# Substitutions in a minibinder against a Larkinella HTH LytTR-type domain-containing protein

The target is an HTH LytTR-type domain-containing protein from Larkinella.

Target sequence: MQHQQAGSLQLRGYKVPLSLSDLIWLEGNSNYSLLHRHNAPNLMTAKTLVRWQKMLPEFIRISRGALVNPSHIARLHRISTYQVEITLTDGTVLLVARRRIAEVFKAIKAVN

Starting binder sequence: MIPPVVIPISARLTRAQLVRIYEYYLGPLRGSRERRALDFFIDVIRRARERGEDLIVVADDFDPDQ

Backbone model:
């Protein structure tokens, strides 16, 4: 089992490194992202979730607009055949896109 | 080099101020996507205020000093 070391990420236009362990999830909208962080203000920047996935390969894409840190998944709850929710450590509840349910369960299982 | 901007929870920004901040940090507003981009930005600011937290805006892929 690989130790998850606290890492950081440097944005080109931001001189303060971002702690990866503090990233809870990334919310995408078109060309923009809102980074939801633990104990830090949220951060908005002009970067797509597709680009973020390349930089954050261990994060799990659960929908078109959500890329989640598996370290911050508190609960995975199947409500019905086509409704799966993920609860994050900050209490946020996100719906897994119907087409991604199988790959999301597989990705979460591989992390554990 | 553009320092990040902190939008405080108490900020009351006009549309013109929002457009100025957006274009300076997040890139130019063009064409039919302008309304959606601004609506998202406004919503993000509103949600930050509801959480009692400031918002940081970073110019990651844009340098207006060119």
């Amino acid at each position: 089992m690989q130790h998850q070391q606290a890492g950081s990420l440097q944005l080109r236009g931001y001189k303060v490194p971002l702690s990866l362990s503090d990233l809870i999830w990334l919310e995408g909208n078109s060309n923009y992202s809102l980074l939801h962080r633990h104990n830090a203000p949220n951060l908005m920047t002009a970067k797509t979730l597709v680009r973020w996935q390349k930089m954050l390969p261990e994060f799990i894409r659960i929908s078109r607009g959500a890329l989640v840190n598996p370290s911050h998944i508190a609960r995975l709850h199947r409500i019905s055949t086509y409704q799966v929710e993920i609860t994050l450590t900050d209490g946020t509840v996100l719906l897994v896109a119907r087409r991604r349910i199988a790959e999301v369960f597989k990705a979460i299982k591989a992390v554990n | 080099m553009i320092p990040p901007v902190v939008i405080p929870i108490s900020a009351r920004l006009t549309r013109a101020q929002l457009v100025r901040i957006y274009e300076y940090y997040l890139g130019p507003l063009r064409g039919s996507r302008e309304r959606r981009a601004l609506d998202f930005f406004i919503d993000v600011i509103r949600r930050a205020r509801e959480r009692g937290e400031d918002l940081i805006v970073v110019a990651d892929d844009f340098d207006p000093d060119q």

All structures and binding effects here are computed rather than measured.

## Valine 44 to isoleucine and alanine 59 to glycine

The first mutant changes the binder's valine 44 to isoleucine and alanine 59 to glycine. Val44, in helix 2, rests against the target's Leu34 and Met44, while Ala59, in a loop, only grazes the target's Gly13. The predicted effect is a looser hold on the target, so the starting sequence remains the working design.

Ile44 keeps the same partners, and Gly59 has no lasting contact. The binder's Phe40 gains a contact with target Glu27, and its Leu26 loses one with target Thr45. A larger side chain may shift the packing, or glycine may slacken the loop, but the two effects cannot be separated.

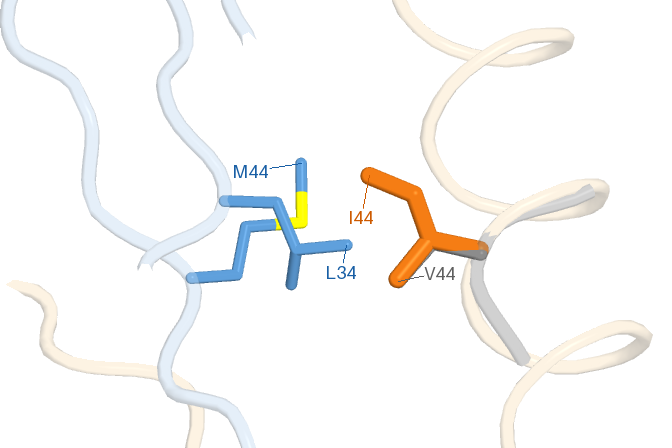
Valine 44 to isoleucine beside target Leu34 and Met44, with the old side chain in gray, the new one in orange and the target's residues in blue. Here and below, any dashes link polar atoms that lie close in one sampled model; a bond that most other predictions lack is treated as absent in the text.

## Alanine 37 to glycine

Ala37, in the binder's helix 2, sets its methyl group against target Tyr32. Changing alanine 37 to glycine brings a computed gain in affinity, and this mutant becomes the working design.

Gly37 only brushes target Tyr32 and Met44, and the binder's Phe40 now reaches target Glu27. Glycine usually costs a helix some stability, but removing the methyl group may let this one settle more comfortably against the target.

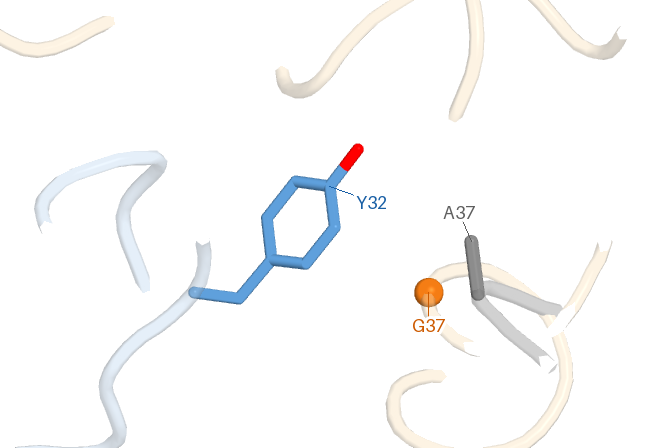
Alanine 37 to glycine, with target Tyr32.

## Arginine 47 to tyrosine

Arg47, in the binder's helix 2, forms a salt bridge with target Glu27. Changing arginine 47 to tyrosine is predicted to yield a far looser binder, and arginine stays.

The mutant cannot be placed on the target with confidence, so its contacts are unknown. A neutral ring cannot replace the positive charge that pairs with glutamate, which is a likely reason for the loss.

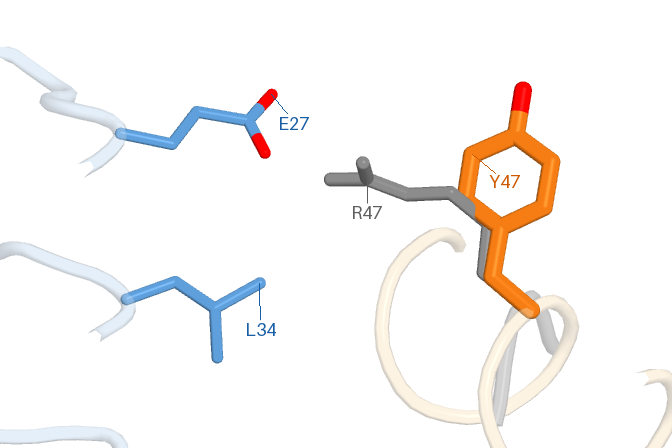
Arginine 47 to tyrosine, with target Glu27 and Leu34.

## Isoleucine 45 to leucine

The binder's Ile45 lies in helix 2 and has no lasting contact with the target. Changing isoleucine 45 to leucine leaves modelled binding about as it is, and the substitution is not kept.

Leu45 also stays clear of the target, although the binder's Asp54 picks up a contact with target Pro41. Exchanging similar hydrophobic side chains outside the interface probably disturbs little.

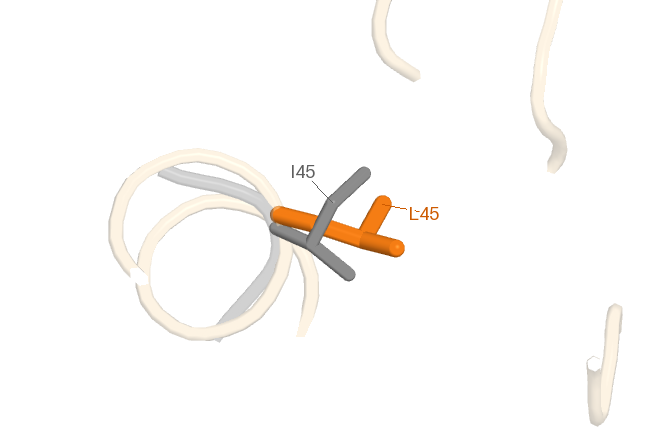
Isoleucine 45 to leucine, with no target residue near enough to draw.

## Phenylalanine 41 to methionine and aspartate 61 to glutamate

This mutant changes phenylalanine 41 to methionine and aspartate 61 to glutamate. In the working design, Phe41 in helix 2 leans on target Met44, and Asp61 in a loop pairs with target Arg51. One would expect the mutant to bind about as tightly as the working design, and neither substitution is carried forward.

Met41 still meets target Met44, while Glu61 lies against target Arg12 and forms its salt bridge there instead. The binder's Leu26 gains a contact with target Ala46, and its Val44 loses one with target Met44. Both substitutions conserve the original chemistry, though opposing effects could also be cancelling.

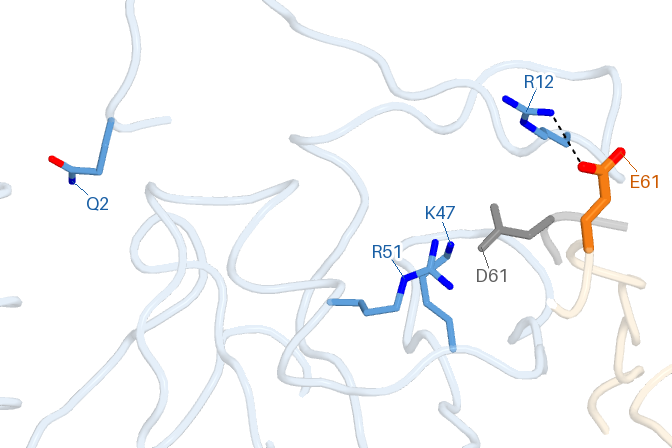
Aspartate 61 to glutamate, with target Gln2, Arg12, Lys47 and Arg51.

## Tyrosine 22 to phenylalanine

The change here is tyrosine 22 to phenylalanine, in the binder's helix 1. Tyr22 both presses against target Tyr32 and hydrogen bonds to it. The predicted hold on the target becomes far tighter, and Phe22 joins Gly37 in the working design.

Phe22 keeps the ring contact and gives up the hydrogen bond. A hydroxyl group must shed water to enter an interface, and the bond it makes does not always repay that cost. This site seems to suit a plain nonpolar ring better.

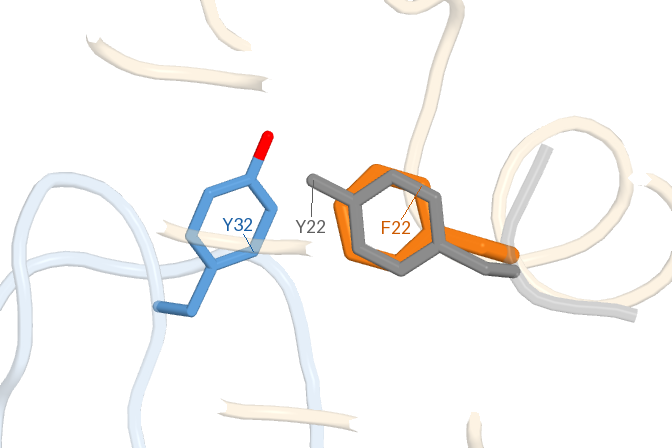
Tyrosine 22 to phenylalanine, with target Tyr32.

## Phenylalanine 22 to aspartate

Changing phenylalanine 22 to aspartate replaces the binder's ring against target Tyr32 with a short, charged side chain. The computed result is a large loss in affinity, so Phe22 stays.

Asp22 hydrogen bonds to target Tyr32 but offers none of the ring's packing. Tyrosine and aspartate both make a hydrogen bond here and both fare worse than phenylalanine, which suggests that nonpolar contact is what counts.

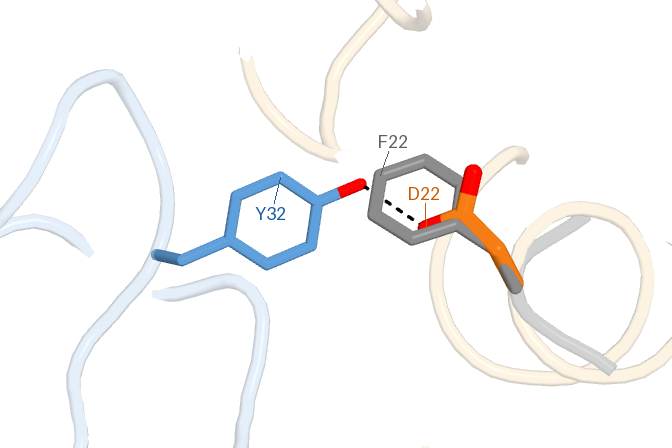
Phenylalanine 22 to aspartate, with target Tyr32.

## Arginine 33 to glutamine

Arg33, in the binder's helix 2, makes a backbone hydrogen bond to target Ser30. Changing arginine 33 to glutamine yields a binder predicted to be roughly equivalent to the working design, which keeps its arginine.

Gln33 hydrogen bonds to target Asn31 instead. One polar contact with this target loop appears to be worth about as much as another.

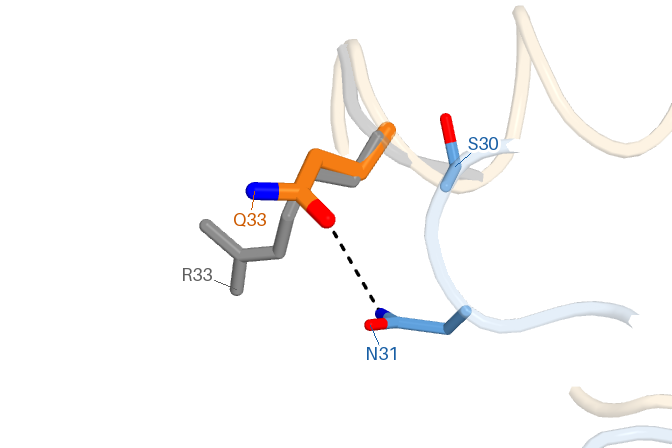
Arginine 33 to glutamine, with target Ser30 and Asn31.

## Arginine 33 to threonine

Changing arginine 33 to threonine puts a short, branched side chain at the same binder position, whose backbone bonds to target Ser30. This leaves predicted binding essentially as it is, and arginine again stays.

Thr33 only skims target Ser30, Asn31 and Tyr32, and the binder's Asp61 loses a salt bridge with target Lys47. With such different side chains performing alike, position 33 probably contributes little.

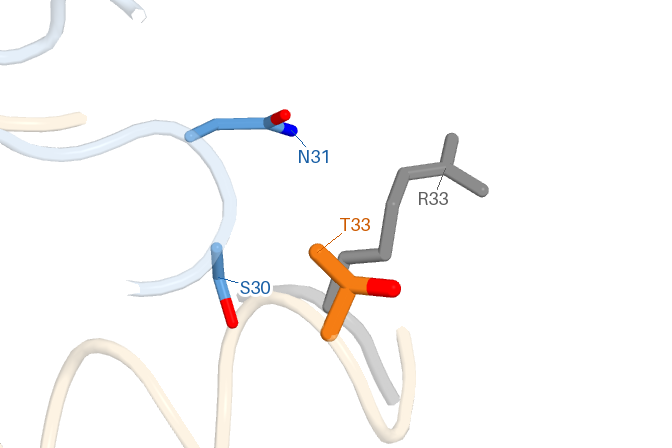
Arginine 33 to threonine, with target Ser30 and Asn31.

## Arginine 51 to lysine

Arg51, in the binder's helix 2, makes only glancing contact with target Asn42. With arginine 51 changed to lysine, one would expect the binder to hold the target about as tightly as before, and the substitution is set aside.

Lys51 has no persistent target contact. The charge is conserved, and there is apparently little interaction to lose.

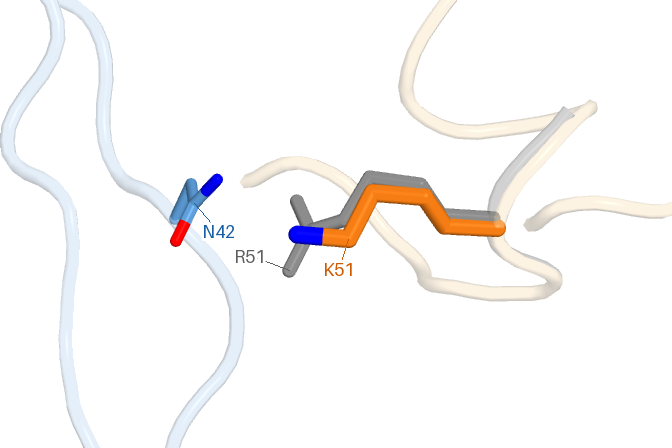
Binder arginine 51 to lysine, with target Asn42.

## Arginine 36 to lysine

This mutant changes arginine 36 to lysine in the binder's helix 2, where Arg36 lightly touches target Asn29 and Ser30. The modelled hold is neither appreciably tighter nor looser, so Arg36 stays.

Lys36 just reaches target Asn29. Either long, positive side chain seems adequate for so marginal a contact.

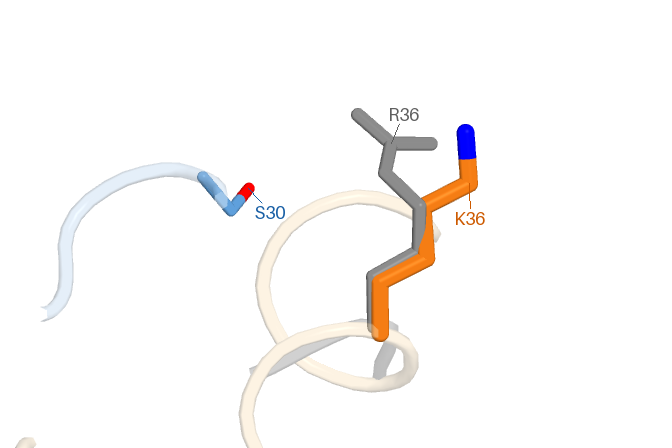
Arginine 36 to lysine, with target Ser30.

## Serine 32 to proline

The binder's Ser32, in helix 2, makes no sustained contact with the target. Changing serine 32 to proline gives no real change in computed affinity and is not adopted.

Pro32 does not engage the target either. Proline often breaks helices but is tolerated near their beginnings, which may be why it does no harm here.

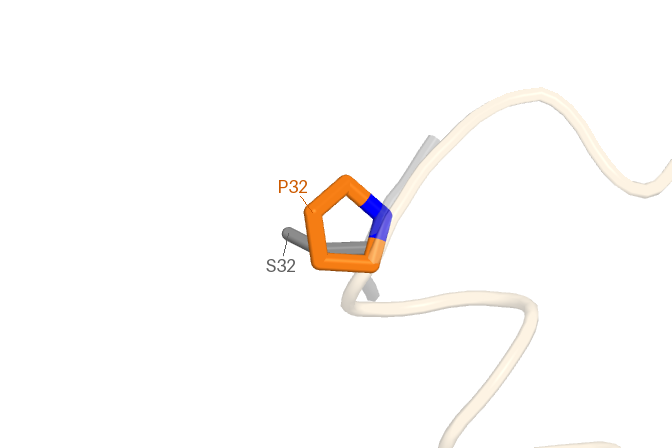
Serine 32 to proline, with no target residue near enough to draw.

## Isoleucine 56 to tyrosine

Ile56 sits in the binder's strand 2. Its side chain nestles against target Tyr14, Pro41 and Leu43, and its backbone hydrogen bonds to the backbone of target Asn42 and Met44. Changing isoleucine 56 to tyrosine yields a binder predicted to be on a par with the working design, which is left unchanged.

Tyr56 loses the contact with target Tyr14 but keeps the rest, and the binder's Met1 gains one with target Lys15. The preserved pairing of backbones may explain why a much larger side chain is accepted.

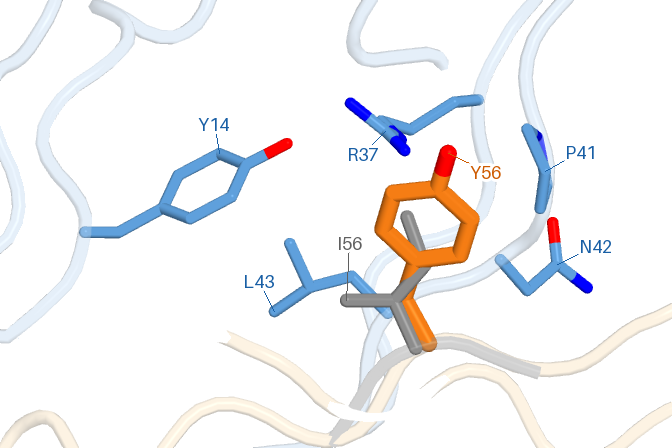
Isoleucine 56 to tyrosine, with target Tyr14, Arg37, Pro41, Asn42 and Leu43.

## Isoleucine 56 to valine

Changing isoleucine 56 to valine trims a carbon from the binder side chain that meets target Tyr14, Pro41 and Leu43. Modelled binding is left much as it is, and Ile56 stays.

Val56 retains those contacts and the backbone hydrogen bonds, while the binder's Asp63 gains a salt bridge with target Arg51. Valine, isoleucine and tyrosine all favor strands, so holding the strand in shape plausibly matters more here than size.

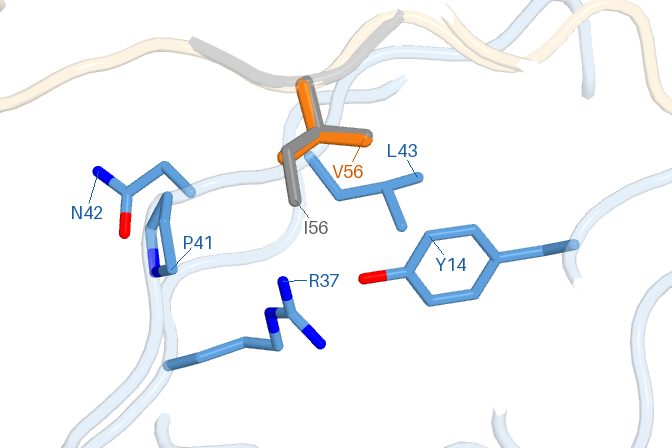
Isoleucine 56 to valine, with target Tyr14, Arg37, Pro41, Asn42 and Leu43.

## Arginine 36 to lysine and phenylalanine 41 to isoleucine

This mutant changes arginine 36 to lysine and phenylalanine 41 to isoleucine, both in the binder's helix 2. Arg36 grazes target Asn29 and Ser30, and Phe41 rests on target Met44. One would expect the mutant to bind far more weakly than the working design, and it is dropped.

Lys36 keeps the light contacts. Ile41 touches target Tyr32 as well as Met44, while the binder's Phe22 loses its contact with Tyr32. Since Lys36 alone makes little difference, Ile41 is the likely cause. Its side chain branches close to the backbone, unlike those of phenylalanine and methionine, and may displace Phe22 from the target's ring.

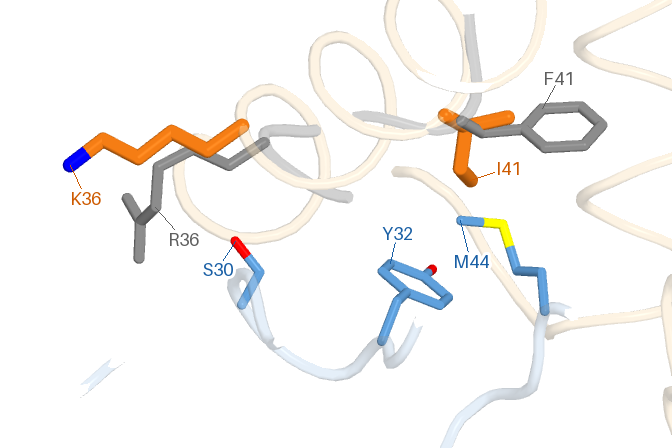
Phenylalanine 41 to isoleucine and arginine 36 to lysine, with target Ser30, Tyr32 and Met44.

## Glutamate 23 to histidine

The change is glutamate 23 to histidine, at a position in the binder's helix 1 with no lasting target contact. The predicted hold on the target is far looser, so Glu23 stays.

His23 has no such contact either, and the interface does not explain the result. An effect within the binder, next to Phe22, is one possibility.

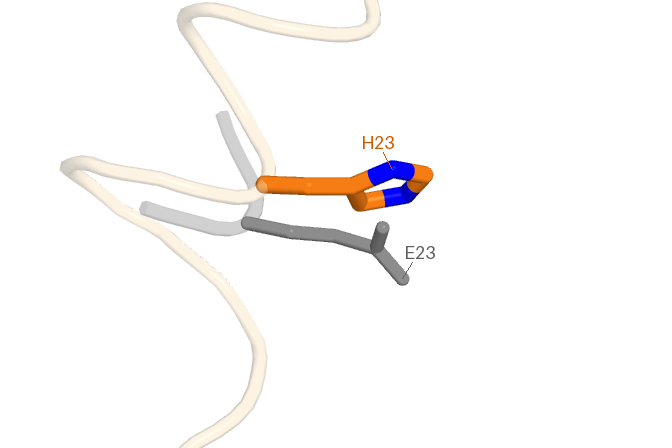
Glutamate 23 to histidine, with no target residue near enough to draw.

## Phenylalanine 22 to aspartate and phenylalanine 40 to glycine

This mutant changes the binder's phenylalanine 22 to aspartate and phenylalanine 40 to glycine. Phe22 lies against target Tyr32, while Phe40, in helix 2, spreads across target Glu27, Asn29, Tyr32, Leu34 and Met44. The computed loss in affinity is large, and both phenylalanines stay.

No reliable bound arrangement emerges for the mutant. Removing both rings presumably strips away much of the nonpolar interface, but Asp22 is very damaging by itself, so the share due to Gly40 is unknown.

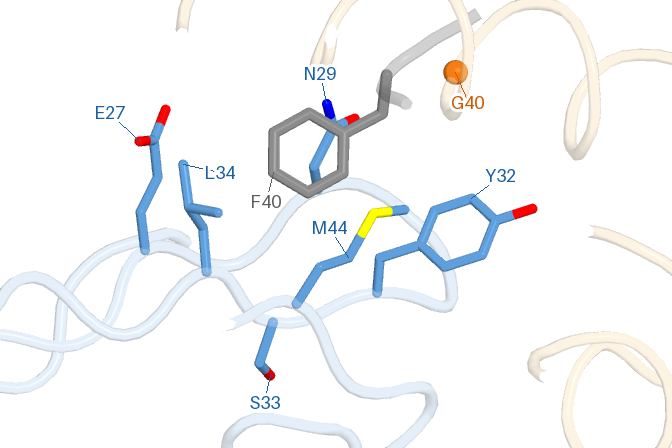
Phenylalanine 40 to glycine, with target Glu27, Asn29, Tyr32, Ser33, Leu34 and Met44.

## Isoleucine 9 to proline and tyrosine 24 to arginine

This mutant changes isoleucine 9 to proline, in a binder loop, and tyrosine 24 to arginine, in helix 1. Neither original residue is in sustained contact with the target. Together the substitutions are predicted to yield a tighter binder, and both enter the working design.

Pro9 and Arg24 also stay off the target, although the binder's Asp54 gains a contact with target Pro41. That contact appears without benefit in the Leu45 mutant, so it is a poor explanation. Proline might stiffen the loop, or arginine might suit the helix better, but neither can be credited alone.

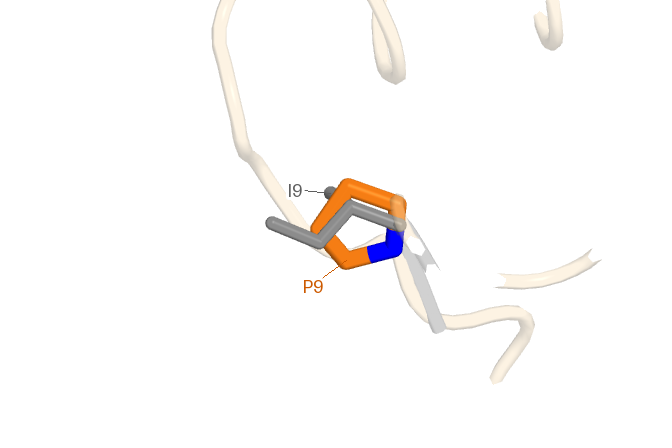
Isoleucine 9 to proline, with no target residue near enough to draw.

## Proline 4 to methionine

Pro4, in a loop near the binder's amino terminus, sits against target Tyr14. Changing proline 4 to methionine leaves predicted binding about where it is, and Pro4 stays.

Met4 only brushes target Gly13 and Tyr14. The lighter contact carries no clear cost, which suggests that this position plays a minor part.

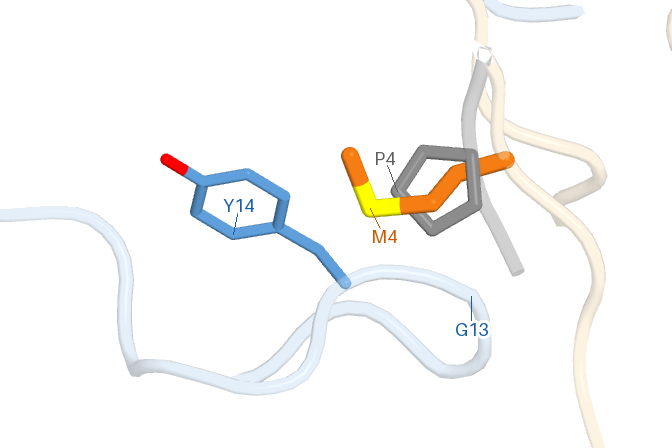
Proline 4 to methionine, with target Gly13 and Tyr14.

## The resulting design

The best design overall carries isoleucine 9 to proline, tyrosine 22 to phenylalanine, tyrosine 24 to arginine and alanine 37 to glycine. It is predicted to bind far better than the starting sequence, and its interface is modelled with confidence.

Final binder sequence: MIPPVVIPPSARLTRAQLVRIFERYLGPLRGSRERRGLDFFIDVIRRARERGEDLIVVADDFDPDQ

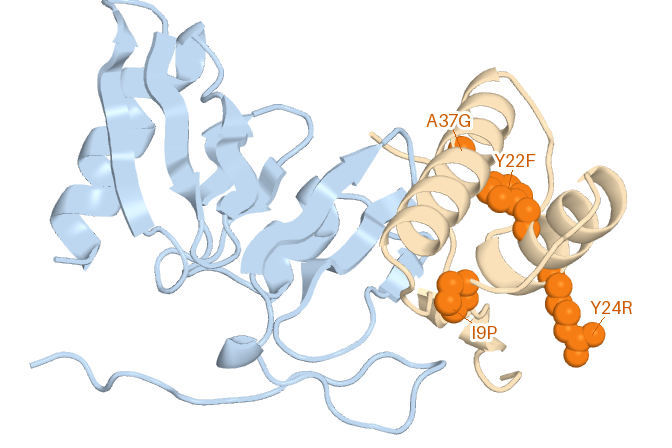
The whole final complex, with the target in pale blue, the binder in pale orange and the side chains that differ from the start as orange spheres.

## What this target wants from a binder

The predictions favor a close nonpolar fit over the target's Tyr32, Leu34 and Met44, supplied by the binder's Phe22, Leu26, Phe40, Phe41 and Val44. The clearest preferences surround target Tyr32. Binder position 22 does far better with phenylalanine than with tyrosine or aspartate, and position 37 does better with glycine than with alanine. At position 41, phenylalanine serves and methionine appears tolerable, whereas isoleucine looks harmful. The evidence there, as for keeping Phe40 and Val44, comes from paired substitutions.

Beside this patch, the predictions favor a positive side chain at binder position 47, where arginine pairs with target Glu27. The modelled complex also joins the binder's strand 2 to the target through backbone hydrogen bonds from Ile56 and Val58, and position 56 accepts strand-forming side chains of several sizes. The binder's acidic Asp60 and Asp61 meet basic target residues, Lys47 and Arg12 in the final complex, though Asp61's partner varies between models.

The substitutions tried singly at binder positions 4, 32, 33, 36, 45 and 51 make little computed difference. Other positions outside the interface do count, as the predictions favor keeping Glu23 and adding Pro9 and Arg24 together. What they most clearly disfavor is a polar group at position 22, histidine at 23, tyrosine in place of Arg47, and packing changes that pull the binder's Phe22 away from the target's Tyr32.